Side-chain substitutions in a minibinder against a bacterial flavodoxin domain-containing protein

The site on this bacterial flavodoxin domain-containing protein posed a mixed chemical problem: a binder had to cover a patch of nonpolar side chains while accommodating nearby glycine-rich loops that carry positive charges.

Target sequence: MKTAIVYASVHHGNTKKIIDEIAKTKDVELIDATQTVEKDLSEYDLIGFASGVYGGKFHQSVLKFASVNLTDNKNVFLICTYGGRPVFKSIEQVIAYKHDNIVGRFSCKGFDTFGPFKLIGGVSKGHPDEKDLAAAVEFYNGLTEQPVFLK

Starting binder, 74 residues in three helices: GLSLQDYFDMLAEKIQEKMEELEGLPTKETFEKIRDFLKAYSKTLDPGSEHDRNMKKAIKKLVKALEKYIETLN

Folding the sequences together gives this model.
Amino acid sequence: MKTAIVYASVHHGNTKKIIDEIAKTKDVELIDATQTVEKDLSEYDLIGFASGVYGGKFHQSVLKFASVNLTDNKNVFLICTYGGRPVFKSIEQVIAYKHDNIVGRFSCKGFDTFGPFKLIGGVSKGHPDEKDLAAAVEFYNGLTEQPVFLK
Amino acid sequence: GLSLQDYFDMLAEKIQEKMEELEGLPTKETFEKIRDFLKAYSKTLDPGSEHDRNMKKAIKKLVKALEKYIETLN
């Protein structure tokens, strides 16, 4: 089993904390979508897209990476860190256009100082926390235990 | 009990939804509409409920901060 997680993580590093924890327990390649536009994804059995919320969407770098690099019939999972609420629609639309299979979605709170939230010192302070990290690892392990990945 | 920060976190979803509706507006107008939304939401809350009284207090603090920030905008 080989997994790639395509991500964008800016400002507070919320998304990076989650995917770093997943990568500690599994052989997972992390791909920074803000630094890499094209990558052959054919070698991966499982592809993750991880982002915070930017104007109600995943970060544009992640959306562009998915649009450019995904091919059909891939198994994908989604990770969203959020201050207010999780959003998946933007990345789901790209994946649906590619005819790929979404095998799971994970979200958790992350410290957010965007827009009006900065006026009160942020929301979701202290997140992601240890429970969030453990839940992310449990989520990922659950994906790898699906029958399609077991040999 | 819930802290002031807990009430802010509860408001965060509503504020994010409102910001998404207002996408594309100038910053000042966006913040004015969020302030007005929060004032209206506060009026729907039950002053006989301890939970809602604390939410009203959190909203009041956020509205005050918004009003100060709006004054700094063109």

The nonpolar patch ran from target Phe114 through a short helix bearing Pro116, Phe117, Leu119 and Ile120. All three binder helices reached it, and helix 1 also met target Arg85 and Lys125. Each step was made from, and compared with, the best design so far, termed the parent. All structures and binding effects were computed rather than measured, and may be mistaken.

Step 1. Versus the starting design, the I15V/L66I variant was predicted to be a much stronger binder. On binder helix 1, the smaller Val15 kept the contact with target Phe117. On helix 3, residue 66 switched from target Leu119 to Pro116, while binder Ala65 took up Leu119. Binder Phe31 and Leu62 gained target Phe114 and Phe117, respectively, although binder Gln16 lost its hydrogen bonds to the target backbone. Better seating on the nonpolar patch may have outweighed that loss. Both substitutions were carried forward.

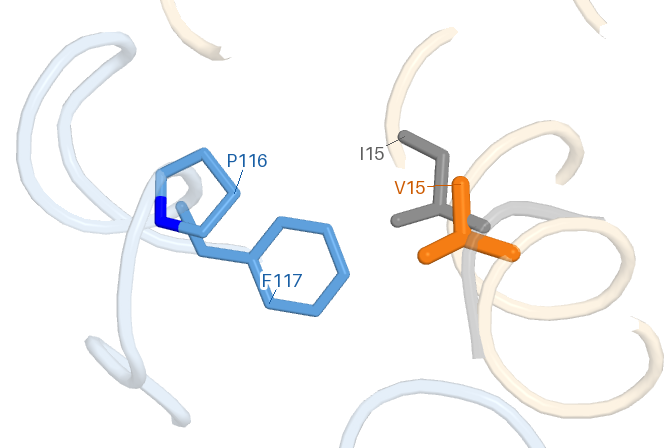
I15V beside target Pro116 and Phe117, with the old side chain in gray, the new one in orange and target residues in blue. In every panel, a dashed line is a polar contact in that particular model; a bond that most other predictions lack is treated as absent in the text.

Step 2. For K14I/F31Y, the computed consequence was weaker binding, and the parent was retained. Binder position 14 had no stable target contact before or after. On helix 2, Phe31 had rested against target Phe114 and Pro116, whereas Tyr31 reached only Pro116. The added hydroxyl may have suited this nonpolar spot poorly, though its effect was not isolated.

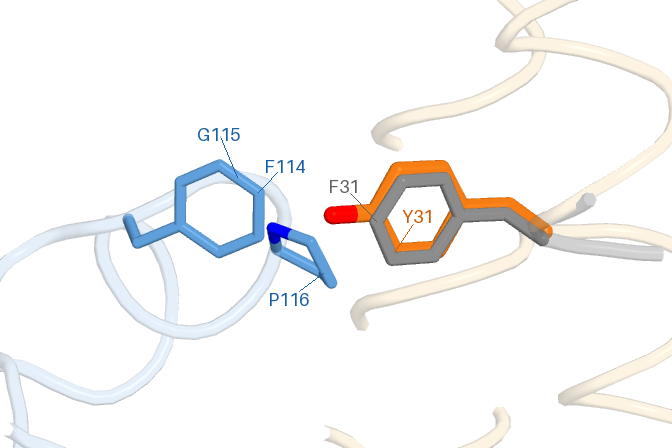
F31Y with target Phe114, Gly115 and Pro116.

Step 3. According to the prediction, F31L/S49D made the binder far worse at holding the target. Binder Leu31 kept target Pro116 but lost Phe114, suggesting that a branched aliphatic group could not replace the broad face of a ring. Binder loop residue 49 made no lasting contact in either form, and a salt bridge from binder Glu23 to target Lys57 disappeared. Neither substitution was kept.

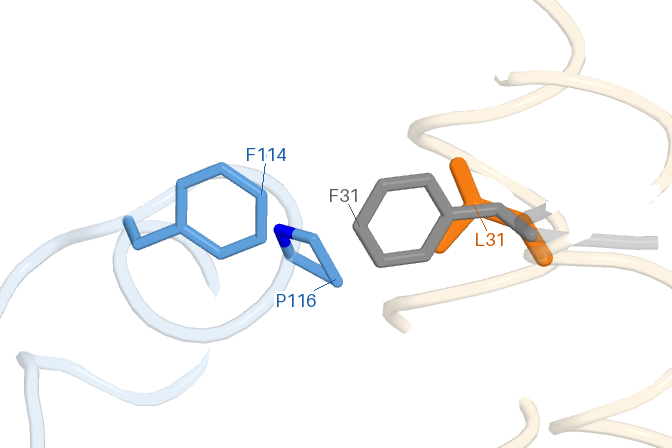
F31L with target Phe114 and Pro116.

Step 4. Q5V/Y69M amounted to a large loss in modelled binding and was discarded. Binder Gln5 had lain against target Lys125, which the short, nonpolar Val5 no longer engaged. On helix 3, Met69 preserved the tyrosine's contacts with target Gly115 and Pro116 and added Leu119, while binder Phe31 lost target Phe114. Removing either the polar side chain at 5 or the ring at 69 could have been responsible.

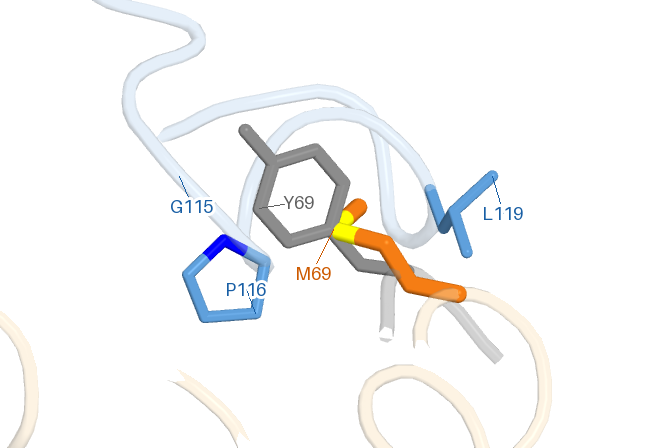
Y69M with target Gly115, Pro116 and Leu119.

Step 5. Against the parent, the E13L/F31G variant was expected to bind far more weakly, and it was dropped. It could not be placed reliably on the target, so its contacts were unknown. Leucine removed the negative charge of binder Glu13 beside target Arg85. Glycine removed the ring that had covered target Phe114 and Pro116, and may also have destabilized binder helix 2.

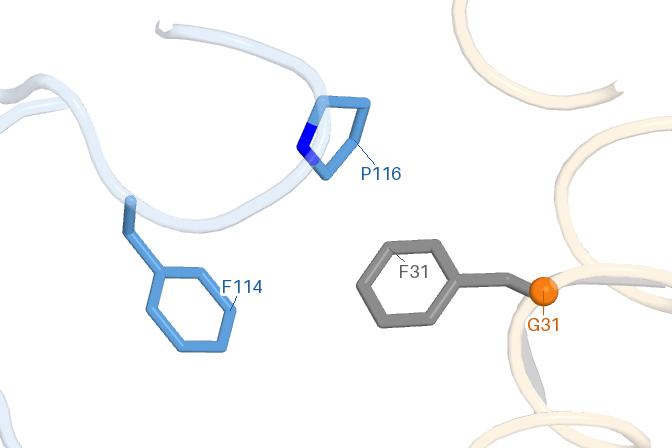
F31G, with the variant laid onto the parent's pose, beside target Phe114 and Pro116.

Step 6. With Q16I/E17W, predicted binding held about level, and the parent stood. Both helix 1 positions stayed against target Arg85, and binder Ile16 also reached target Phe117 as binder Leu62 lost it. Binder Met19 and Glu20 picked up target Gly55 and Val87, respectively, but the Glu23 salt bridge was absent. These gains and losses appeared to cancel.

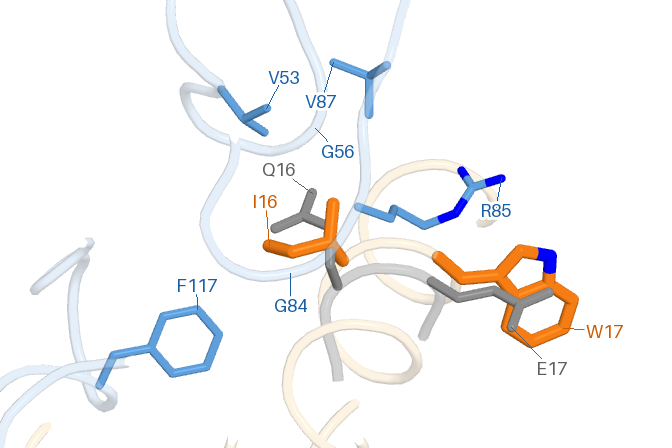
Q16I/E17W with target residues including Gly84, Arg85, Val87 and Phe117.

Step 7. By the prediction, F31W left the binder no better or worse at holding the target, and it was not adopted. Like phenylalanine, binder Trp31 spanned target Phe114 and Pro116. Position 31 thus seemed to accept a larger, mostly nonpolar aromatic group, although the extra ring found no new partner.

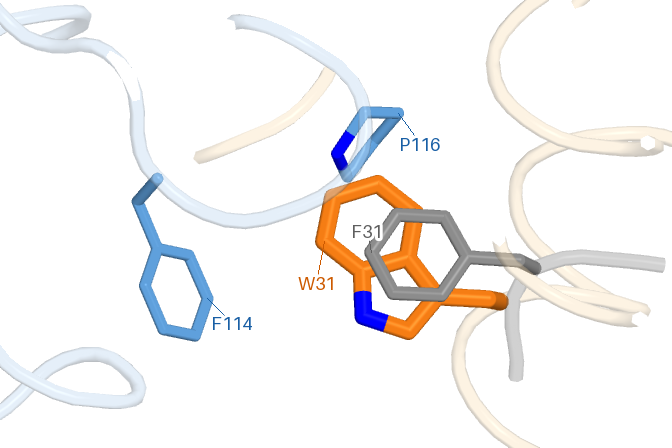
F31W with target Phe114 and Pro116.

Step 8. A65M was essentially neutral for computed binding and was not kept. On binder helix 3, the longer Met65 met target Leu119, as alanine had. Helix 1 gained nonpolar contacts, while losses included those of binder Tyr69 with target Gly115 and binder Phe31 with target Phe114. Losing the Phe114 contact was therefore not always costly, perhaps because binder Ala12 now covered that residue.

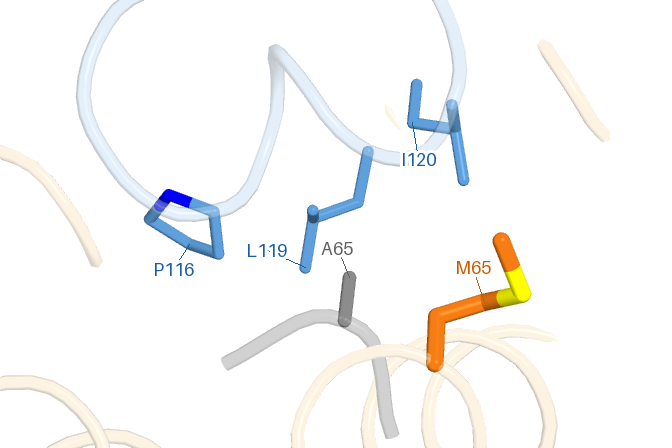
A65M with target Pro116, Leu119 and Ile120.

Step 9. Relative to the parent, F8L/Y69L was predicted to be the weaker binder and was set aside. Binder Leu8 still touched target Ile120, but Leu69 left target Gly115 and Pro116 for Leu119. Despite new contacts along helix 1, binder Gln16 lost target Arg85 and binder Phe31 lost target Phe114. A flat ring may fit the glycine-proline surface better than leucine, though the smaller residue 8 could also have contributed.

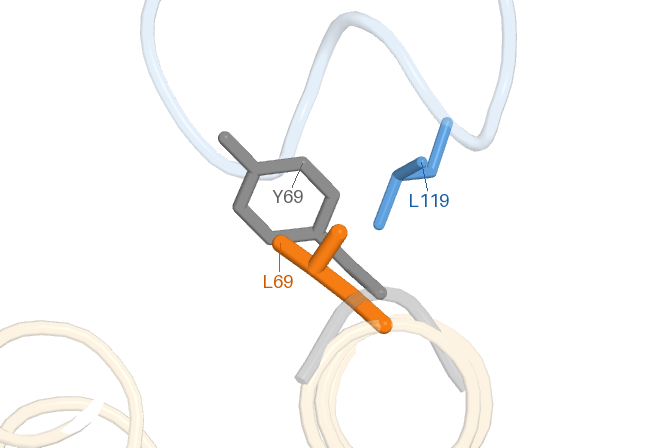
Y69L near target Leu119, with the parent laid onto the new pose.

Step 10. In the case of Q5N/V15F, modelled binding improved, and the variant became the parent. Binder Asn5 stayed against target Lys125 and formed a hydrogen bond to it. Where Val15 had met only target Phe117, the larger Phe15 covered Pro116 as well. Either gain could explain the result, which came despite loss of the salt bridge between binder Glu23 and target Lys57.

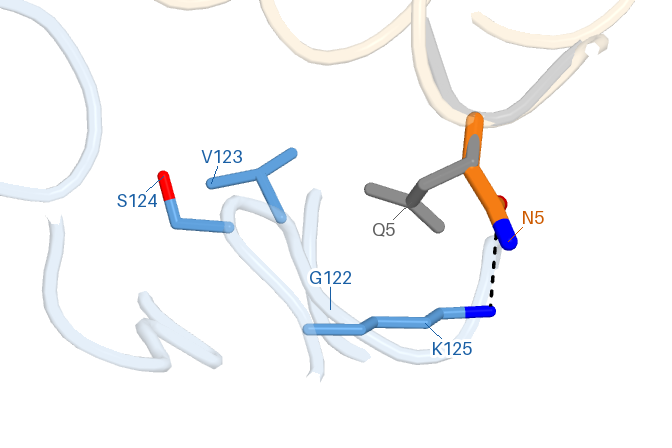
Q5N with target Gly122, Val123, Ser124 and Lys125.

Step 11. The prediction indicated that K14I/F15V loosened the binder's hold, so the parent remained. Returning binder position 15 to valine gave up target Pro116, and binder Phe31 lost target Phe114, although the Glu23 salt bridge returned. Residue 14 again had no stable target contact. This pointed to the Phe15 ring as useful, without excluding an indirect cost from Ile14.

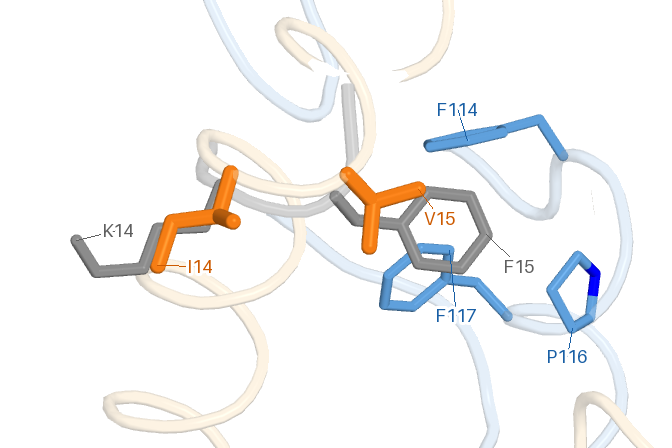
K14I/F15V with target Phe114, Pro116 and Phe117.

Step 12. F8Y/K68E had little effect on expected binding and was not carried forward. Binder Tyr8 lay against target Ile120 as phenylalanine had, suggesting room for a hydroxyl there. Binder residue 68 only grazed target Leu119 in either form, which may explain why reversing its charge was tolerated.

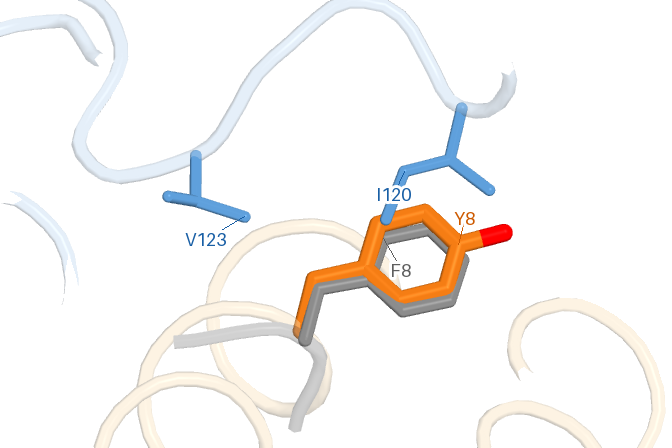
F8Y with target Ile120 and Val123.

Step 13. Compared with the parent, E20W/Y69I was computed to bind far more weakly and was rejected. No dependable arrangement of the complex emerged, leaving only the old contacts to interpret. Tryptophan could not preserve the salt bridge from binder Glu20 to target Arg85, and isoleucine removed the ring that had lain on target Gly115 and Pro116. The two effects could not be separated.

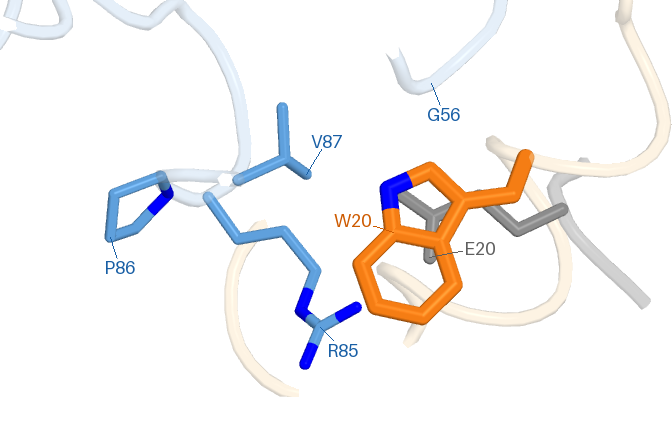
E20W, with the variant laid onto the parent's pose, beside target Gly56, Arg85, Pro86 and Val87.

Step 14. For Q16W alone, predicted binding worsened, and glutamine was retained. Binder Trp16 left target Arg85 for Gly84, Phe114 and Phe117 and hydrogen-bonded to target Asp112. Binder Glu13 also lost Arg85. The new contacts did not explain the decline, but the bulky ring may have disturbed the fit around Arg85, a contact that isoleucine at this position had preserved.

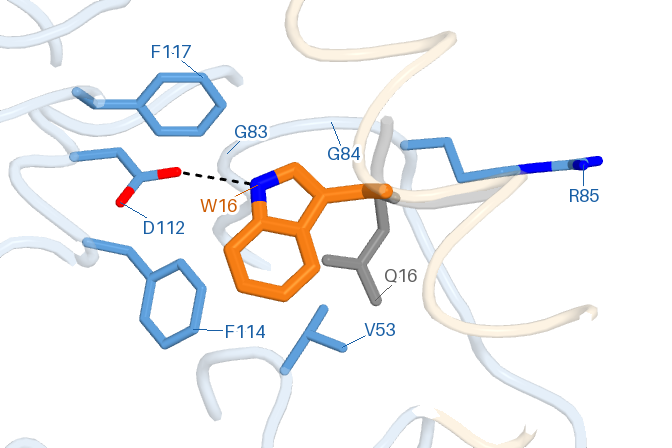
Q16W with target residues including Gly84, Arg85, Asp112, Phe114 and Phe117.

Step 15. As modelled, N5H/Y69Q made the binder much worse at holding the target, and the parent was unchanged. Binder His5 lost all steady contact with target Lys125, including the hydrogen bond, and Gln69 moved from target Gly115 and Pro116 to Leu119. Binder Phe15 also came away from target Pro116 and Phe117, suggesting that the pair had shifted how the binder sat on the patch.

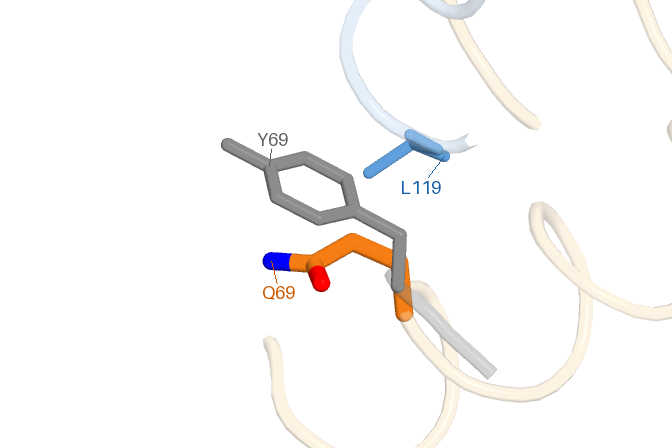
Y69Q near target Leu119, with the parent laid onto the new pose.

Step 16. E17D represented a gain for predicted binding and was carried forward. On binder helix 1, Glu17 had simply rested against target Arg85, whereas Asp17 formed a salt bridge with it. Neighbouring binder Gln16 also gained a hydrogen bond to the Arg85 backbone. Since the charge was unchanged, the benefit probably came from geometry, with the shorter side chain placing its carboxylate more favorably.

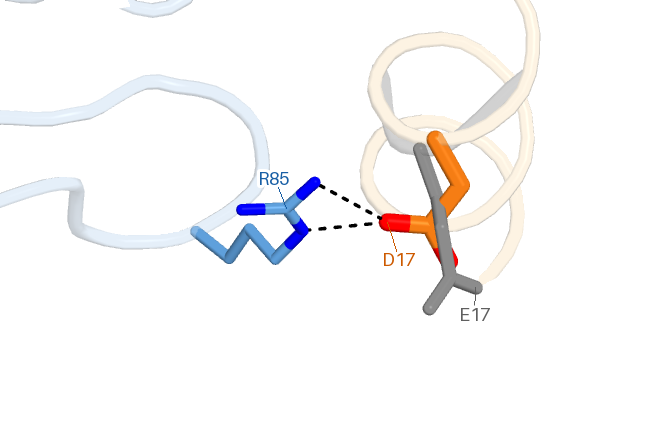
E17D with target Arg85.

Step 17. Versus the parent, F8I/L62Y was predicted to be a far weaker binder and was not kept. Its position on the target could not be established. In the parent, binder Phe8 had covered target Ile120 and binder Leu62 had met target Phe117. Losing the ring at 8, crowding the nonpolar interface with tyrosine at 62, or both could have caused the decline.

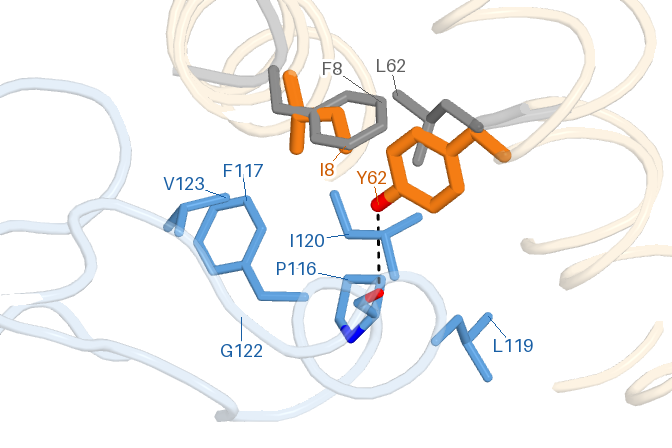
F8I/L62Y with target residues including Pro116, Phe117, Leu119 and Ile120.

The best design overall came from step 16 and was predicted to bind far better than the start. It accumulated the substitutions of steps 1, 10 and 16, for a net change of Q5N/I15F/E17D/L66I.

Final sequence: GLSLNDYFDMLAEKFQDKMEELEGLPTKETFEKIRDFLKAYSKTLDPGSEHDRNMKKAIKKLVKAIEKYIETLN

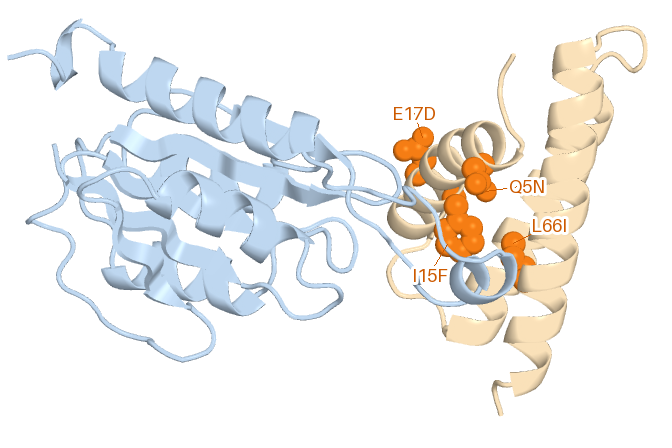
The whole final complex, with the target in pale blue, the binder in pale orange and side chains that differ from the start as orange spheres.

The predictions favored a binder that covered the target's nonpolar patch with aromatic rings. Binder Phe15 spanned target Phe114, Pro116 and Phe117; phenylalanine or tryptophan at 31 covered Phe114 and Pro116; tyrosine at 69 lay on Gly115 and Pro116; and phenylalanine or tyrosine at 8 met Ile120. Binder Ala12, Leu62, Ala65 and Ile66 supplied the surrounding aliphatic contacts.

At the charged loops, the predictions favored polar side chains of suitable length. Binder Asp17 and Glu20 formed salt bridges with target Arg85, while binder Gln16 bonded to its backbone. Binder Asn5 hydrogen-bonded to target Lys125, and binder Asp9, which was never varied, paired with target Lys109. Only the benefit of Asp17 was isolated by a single substitution.

The predictions disfavored tryptophan at binder position 16. They also disfavored variants that replaced Tyr69 or Glu20, made position 8 aliphatic, placed valine or histidine at 5, put tyrosine at 62, or used tyrosine, leucine or glycine at 31, although each of these came with a second substitution. Added bulk alone, at 31 or 65, brought no computed gain. The preferred combination was flat rings over the nonpolar patch, well-placed acids at the arginine and a short amide at target Lys125.